Client: The target is a Photosynthesis system II assembly factor Ycf48/Hcf136-like domain-containing protein from Phyllobacteriaceae.

Target sequence: MTVSLADPKVVYGAYGVLQMSRDAGKSWSEVGPLPDNLIDMAASANDAKTIYAATEMGLAVSKDEGRTWETILDGAPVSFVEVTGDGTAYAFVLGRGFVRFREDQPTPDTVSNDWGNRIPLHLAVDPTNAKRMFVATHKGDILVSADGGIKWTVLGG

Starting nanobody, numbered sequentially: QVQLQESGGGLVQAGGSLKLSCTASGLNSDVLALGWFRQIARKKREFVASILLLYRHTNYLDSVKGRFIISRDDAKNTLYLQMNSLKPEDTAVYYCAAKTDTIGLTDPDYFAYWGQGTQVTVSS

In silico complex, binder last:
């Protein structure tokens, strides 16, 4: 599930099909099919109708509540997508690394690519300090960054 | 220790088919992908196909798309390459390889483990 940062009454859910609430989860309706091979979703900070989908084929955006999708990246799996309240989106692209983009200019920049054999599956960004970030990897490690995702260290190590 | 062993190579006429196998042992969470490369003498190894283990995402060299199919039997830890509509240009030593790095999905320099190779020869 992902809550719109632009309108907190709007919630999107992936449960067999794409579902949407317009009343903060009190009632739900089907919007349509999920994107093929969906891994993760994140709602936009700037527009309640906009959602991002991380898939095994790439990263896509819908600007119409999941009715149609436009490709941002293709050719590789994207293991997560996360949007922060300031309109910055983050993702991890296998073959490329940790990337970011502004929602108003969705051309991803590579922030770091020295991940060895670790695939980050989840990102948490400190809402009071956007440079402070945490990922959980497929190996069960937690990594922390203090510089906006450029350098990462194992938490507790 | 990751160990890889290929089989199934041989001589085949153009238009024919072969199925290569690669048995893998010692796989763990450090291995992110398995793939096939091929080499003609004195040239760099050329990427042919790969499959990511976490997502089952496949990649193919453009010239083999639609003719070659990579697959994996998870229960047997065996990687396959079904090669159809073979051409003389496909003649090479074929290598199974394992990848432990998240970048360079098709670059042989980012594959850490290699089998011994199996010869495929396609005659006119």
């Amino acid at each position: 599930m992902t809550v719109s940062l632009a309108d907190p009454k709007v919630v999107y859910g992936a449960y067999g099909v794409l579902q949407m609430s317009r009343d903060a989860g009190k009632s739900w309706s089907e919007v349509g099919p999920l994107p093929d091979n969906l891994i993760d979703m994140a709602a936009s900070a700037n527009d309640a109708k906009t959602i991002y989908a991380a898939t095994e084929m790439g990263l896509a955006v819908s600007k119409d509540e999941g009715r149609t999708w436009e490709t941002i990246l293709d050719g590789a799996p994207v293991s997560f997508v996360e949007v922060t309240g300031d309109g910055t989106a983050y993702a991890f692209v296998l073959g490329r690394g940790f990337v970011r983009f502004r929602e108003d200019q969705p051309t991803p920049d590579t922030v770091s690519n020295d991940w060895g054999n670790r695939i980050p599956l989840h990102l948490a960004v400190d809402p009071t300090n956007a440079k402070r970030m945490f990922v959980a990897t497929h190996k069960g490690d937690i990594l922390v960054s203090a510089d906006g995702g450029i350098k990462w260290t194992v938490l507790g190590g | 220790q990751v160990q890889l062993q290929e089989s199934g190579g041989g001589l085949v006429q153009a238009g024919g088919s072969l199925k290569l196998s690669c048995t893998a042992s010692g796989l763990n969470s450090d291995v992110l992908a398995l793939g096939w490369f091929r080499q003609i003498a004195r040239k760099k190894r050329e990427f042919v196909a790969s499959i990511l283990l976490l997502y089952r995402h496949t990649n193919y060299l453009d010239s083999v798309k639609g003719r070659f199919i990579i697959s994996r039997d998870d229960a047997k830890n065996t990687l396959y390459l079904q090669m159809n509509s073979l051409k003389p240009e496909d003649t090479a030593v074929y290598y199974c390889a394992a990848k432990t790095d998240t970048i360079g999905l098709t670059d042989p320099d980012y594959f850490a483990y290699w089998g011994q190779g199996t010869q495929v020869t396609v005659s006119s």

Consultant: All structures here are models, and every verdict on binding is a prediction drawn from them rather than a measurement.

Client: What does G104S, in the binder's CDR3, do in the first trial?

Consultant: It ranks lower than the starting sequence. Glycine and serine both only graze target G95, while binder H57 loses a hydrogen bond to the target G75 backbone and binder T102 loses contact with target N117. The loop may need glycine's flexibility, so G104 stays.

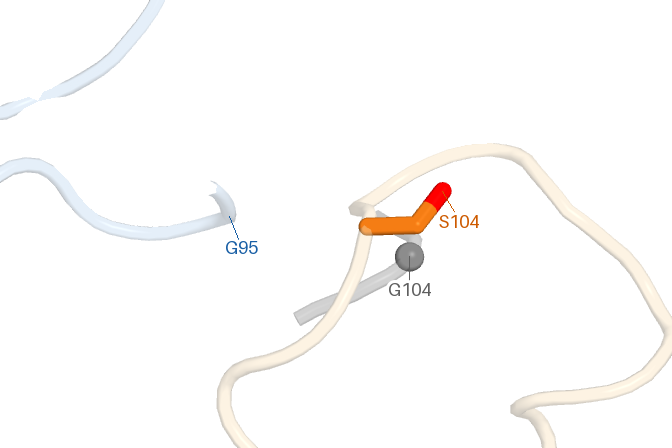
G104S beside target G95, with the old side chain gray, the new one orange and target residues blue. Dashes in these pictures mark polar contacts in a single prediction; the description keeps to bonds found in a majority of the models.

Client: And S29Q, in CDR1?

Consultant: It is predicted to be neutral. Glutamine keeps the backbone hydrogen bond to target H138 and rests against target K139, to which serine donates or accepts a hydrogen bond. Binder H57 again loses its bond to target G75. The changes seem to balance, and the mutation is dropped.

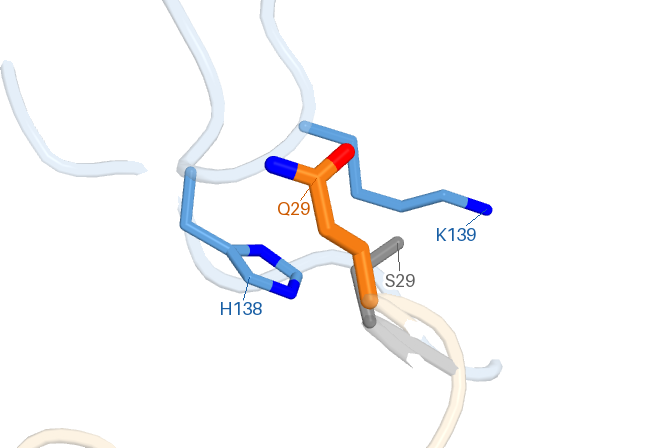
S29Q with target H138 and K139.

Client: What about S29L?

Consultant: That is predicted to bind better, and becomes the parent sequence. Leucine also keeps the bond to target H138 and trades the K139 hydrogen bond for packing. Lysine's long hydrocarbon stem plausibly suits leucine better than polar glutamine. The gain comes despite binder H57 and T102 losing their contacts with target G75 and N117, respectively.

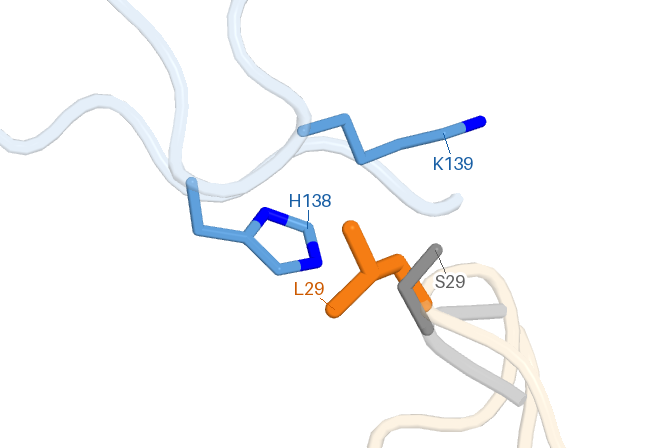
S29L with target H138 and K139.

Client: How does R56P, in CDR2, fare?

Consultant: It ranks level with the parent sequence. The arginine has no consistent partner on the target, so apparently little is lost. Proline touches target E56 without a clear benefit, and binder R56 stays.

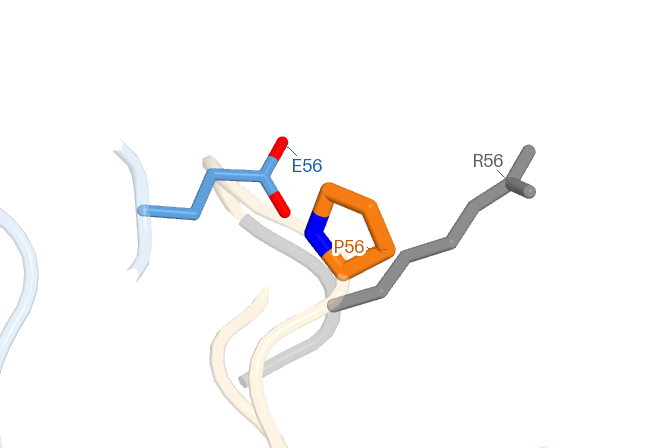
Binder R56P next to target E56.

Client: What happens with L54M, in the same loop?

Consultant: It scores about the same and is not kept. Leucine sits against target I119, and the longer, flexible methionine also reaches target L121 and H138. Touching more residues does not necessarily improve predicted binding.

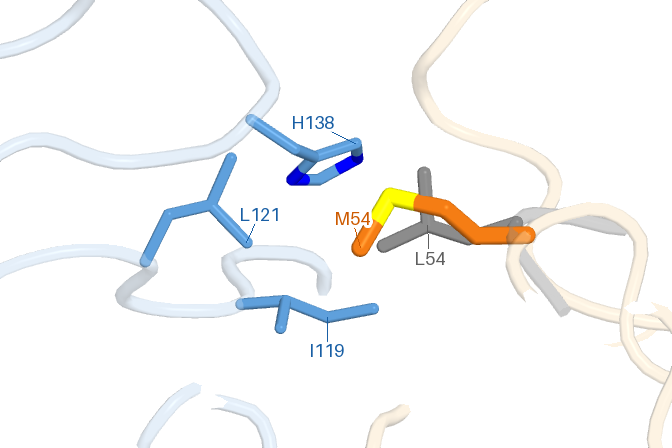
L54M with target I119, L121 and H138.

Client: And L52I, also in CDR2?

Consultant: This mutation is computed to be favorable and joins S29L in the parent sequence. Leucine contacts target P77 and L94, while isoleucine in this model contacts only L94, so the contacts do not explain the gain. Branching nearer the backbone might steady the loop against this hydrophobic patch.

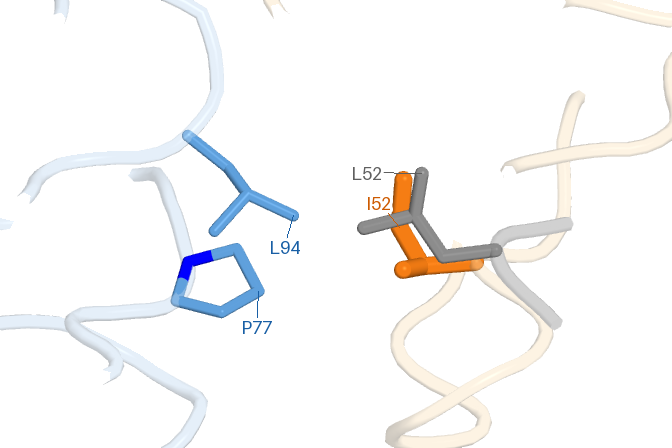
L52I with target P77 and L94.

Client: What does T100S do in CDR3?

Consultant: It scores below the parent sequence, so threonine stays. Both residues only brush target G116 and N117. The missing methyl group may matter within the binder, but the interface shows no cause.

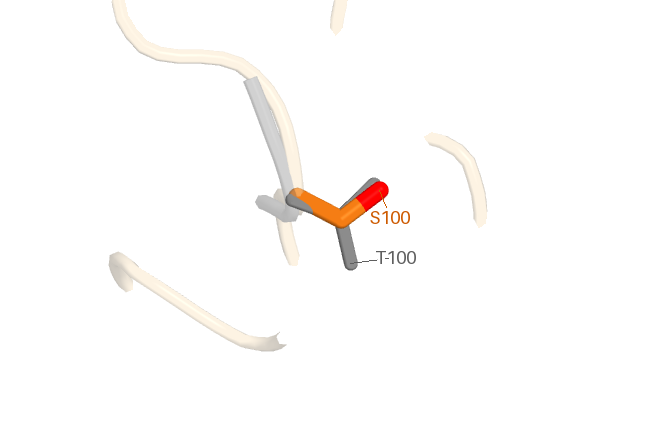
T100S, with no target residue near enough to be drawn.

Client: How about L29F?

Consultant: It is predicted to bind far worse and is discarded. The backbone bond to target H138 survives, but the packing against target K139 disappears. A broad, rigid ring probably cannot settle where leucine does, so hydrophobicity alone seems insufficient.

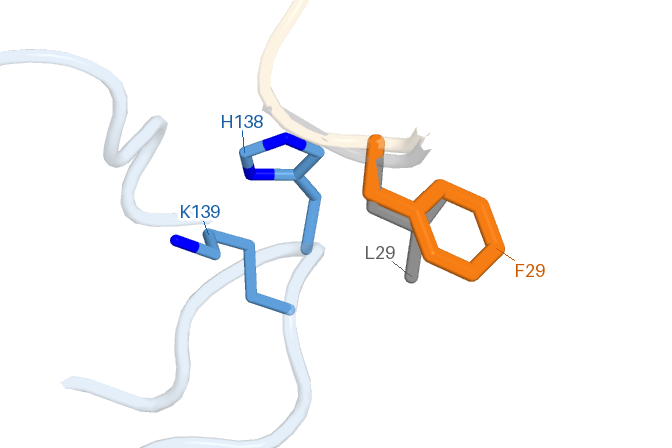
L29F with target H138 and K139.

Client: What is the result of Y55H, in CDR2?

Consultant: It ranks far lower, and tyrosine stays. Tyrosine spans target I39 and S79, on strands, and E56, P77 and L94, in loops. Histidine loses S79 and L94, which suggests that the smaller, more polar ring fills this largely hydrophobic site poorly.

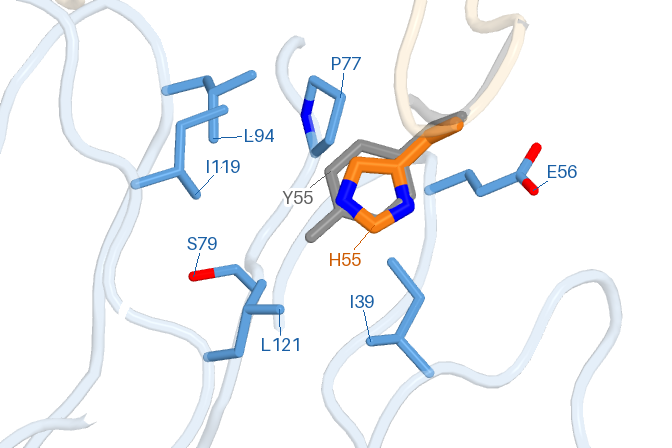
Y55H among target I39, E56, P77, S79, L94, I119 and L121.

Client: And L54F?

Consultant: It is computed to be unfavorable and is dropped. Phenylalanine reaches target L121 and H138 but gives up I119, although binder I103 picks up target N113. Leucine and methionine both touch I119, so that may be the contact that matters.

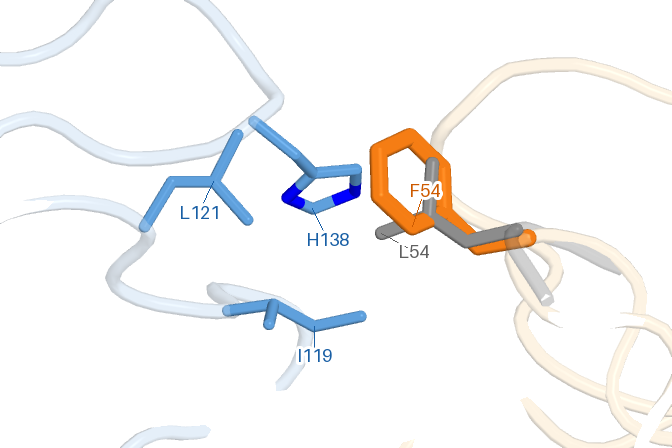
L54F with target I119, L121 and H138.

Client: Where does T100L land?

Consultant: It ranks below the parent sequence. Leucine, like threonine, scarcely meets target G116 and N117, and a contact gained between binder I103 and target N113 does not compensate. With smaller and larger replacements both falling short, I infer that threonine helps shape CDR3, and it stays.

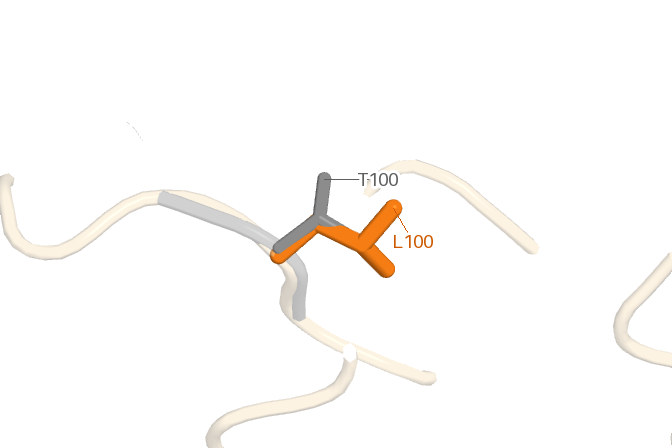
T100L, shown without target residues because none is close enough.

Client: What if L29S restores the original serine?

Consultant: That is predicted to be deleterious. Serine regains its hydrogen bond to target K139 but loses leucine's packing there and, in this model, the backbone bond to target H138. Binder I103 gains target R96 and N113, yet the result agrees with the earlier preference for leucine, which is retained.

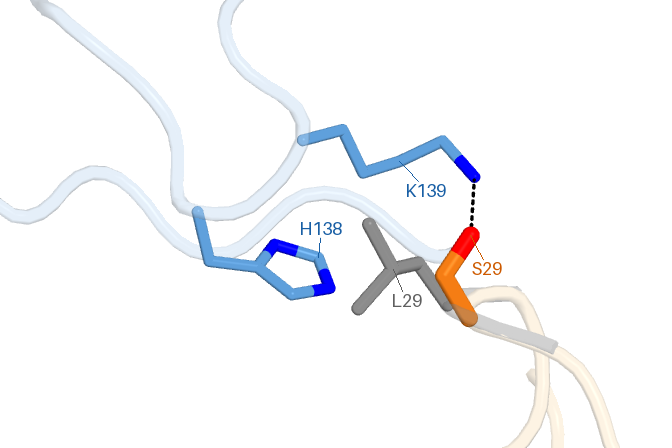
L29S with target H138 and K139.

Client: What does I103R do in CDR3?

Consultant: It scores above the parent sequence and is carried forward with S29L and L52I. Isoleucine lies against target G95, whereas arginine runs alongside target N113 and forms a salt bridge with D114. That charge pairing probably outweighs the loss of a hydrogen bond from binder T102 to the target G116 backbone.

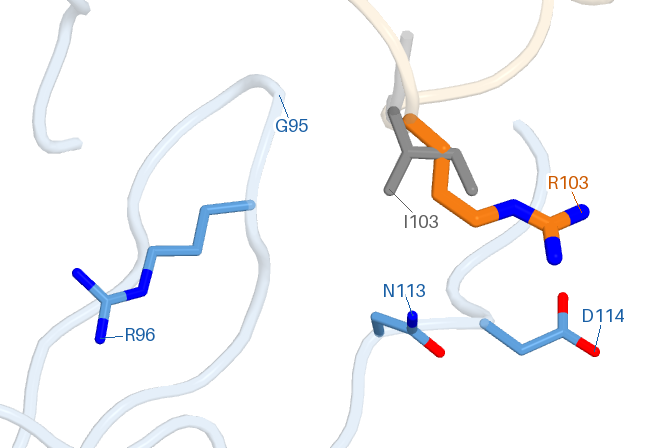
I103R with target G95, R96, N113 and D114.

Client: And T102R, next door?

Consultant: It is predicted to bind far worse and is rejected. Threonine nestles against target F92 while its backbone hydrogen-bonds to the backbones of target G95 and G116. With arginine, the model cannot place the binder reliably, so its contacts cannot be interpreted. A long, charged side chain may simply not fit such a close approach.

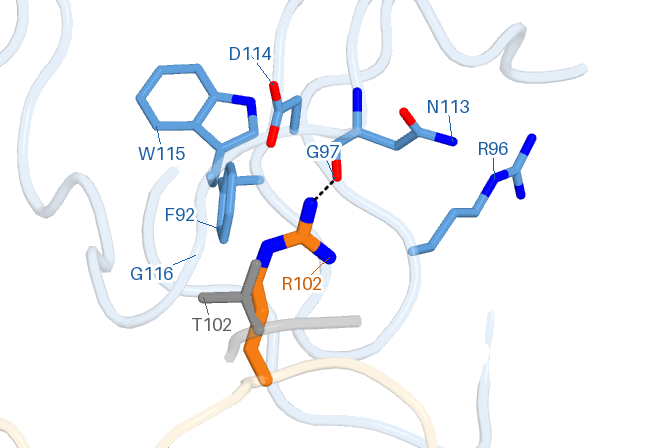
T102R with target F92, R96, G97, N113, D114, W115 and G116.

Client: How does Y55L compare with the parent sequence?

Consultant: It ranks lower and is not kept. Leucine holds target P77 and L94 but loses I39, E56 and S79, while binder L54 gains target H138. Leucine and histidine each cover only part of tyrosine's site, so the full reach of its ring and hydroxyl seems valuable.

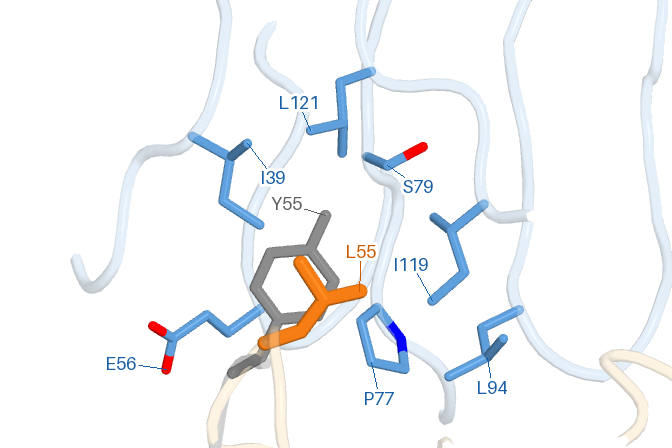
Y55L among target I39, E56, P77, S79, L94, I119 and L121.

Client: What about I52K?

Consultant: It is computed to be unfavorable, so isoleucine stays. In the current parent sequence, isoleucine contacts both target P77 and L94, whereas lysine only skims L94. Binder L105 also loses L94, and binder H57 loses its hydrogen bond to the target E56 backbone.

Binder R56 gains a salt bridge with target E56 and a hydrogen bond to target N37, and binder T102 meets target W115. These gains apparently cannot offset placing a charge at a hydrophobic patch.

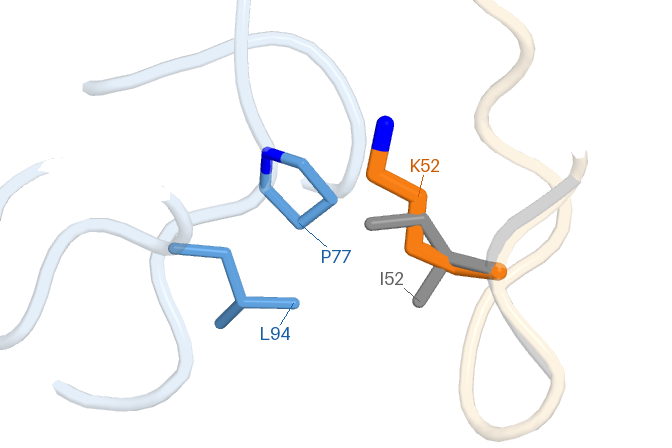
I52K with target P77 and L94.

Client: What does L54M do now that L52I and I103R are present?

Consultant: It is again predicted to be neutral. As before, methionine keeps leucine's contact with target I119 and adds L121 and H138. The position seems to tolerate a flexible hydrophobic chain without rewarding the extra reach, so leucine stays.

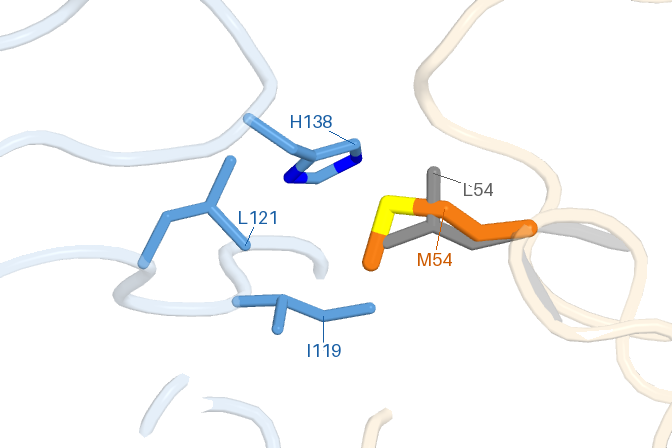
L54M in the updated parent sequence, with target I119, L121 and H138.

Client: And H57Y, in CDR2?

Consultant: It scores on a par with the parent sequence and is not adopted. Both rings lie against target M57 and P77. Tyrosine adds target A76 and hydrogen-bonds to the backbone of target G75 instead of E56, which looks like an even exchange.

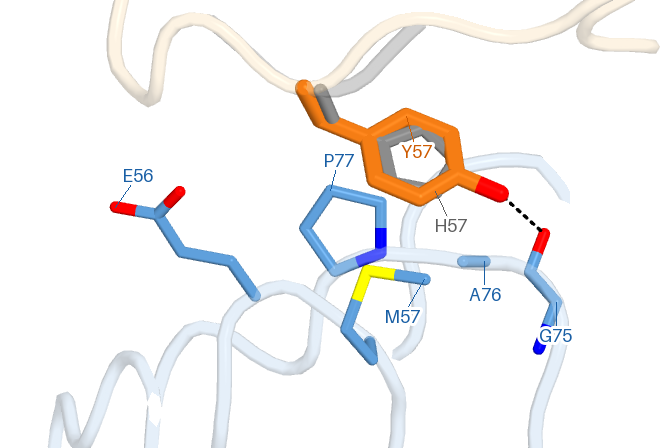
Binder H57Y with target E56, M57, G75, A76 and P77.

Client: Which design is best overall?

Consultant: The one carrying S29L, L52I and I103R. It ranks far above the starting nanobody, and its interface is predicted with confidence.

Final sequence: QVQLQESGGGLVQAGGSLKLSCTASGLNLDVLALGWFRQIARKKREFVASIILLYRHTNYLDSVKGRFIISRDDAKNTLYLQMNSLKPEDTAVYYCAAKTDTRGLTDPDYFAYWGQGTQVTVSS

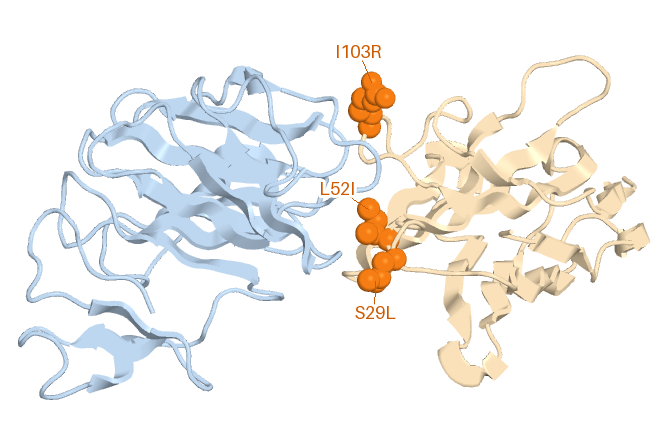
The final complex, with the target pale blue, the binder pale orange and the side chains that differ from the start as orange spheres.

Client: So what does this target want from a binder?

Consultant: The predictions favor hydrophobic coverage around target P77 and L94. That means tyrosine at binder position 55, reaching across to target I39 and S79, and isoleucine at 52. Beside them, leucine or methionine at 54 meets target I119, and histidine or tyrosine at 57 meets target M57 and P77.

In CDR3, they favor a small threonine at 102, where the backbone pairs with target G95 and G116, and arginine at 103 for target D114. They also favor keeping binder T100 and G104. In CDR1, leucine at 29 suits target H138 and K139. Binder D30 forms a salt bridge with target K139, and binder L32 and L105 add hydrophobic contacts, though no trial tests these positions.

The predictions argue against phenylalanine at binder position 29 or 54, a smaller residue at 55, lysine at 52 and arginine at 102. Added charge is favored at 103, where it finds an acidic partner, and extra contacts alone are no guarantee of better predicted binding.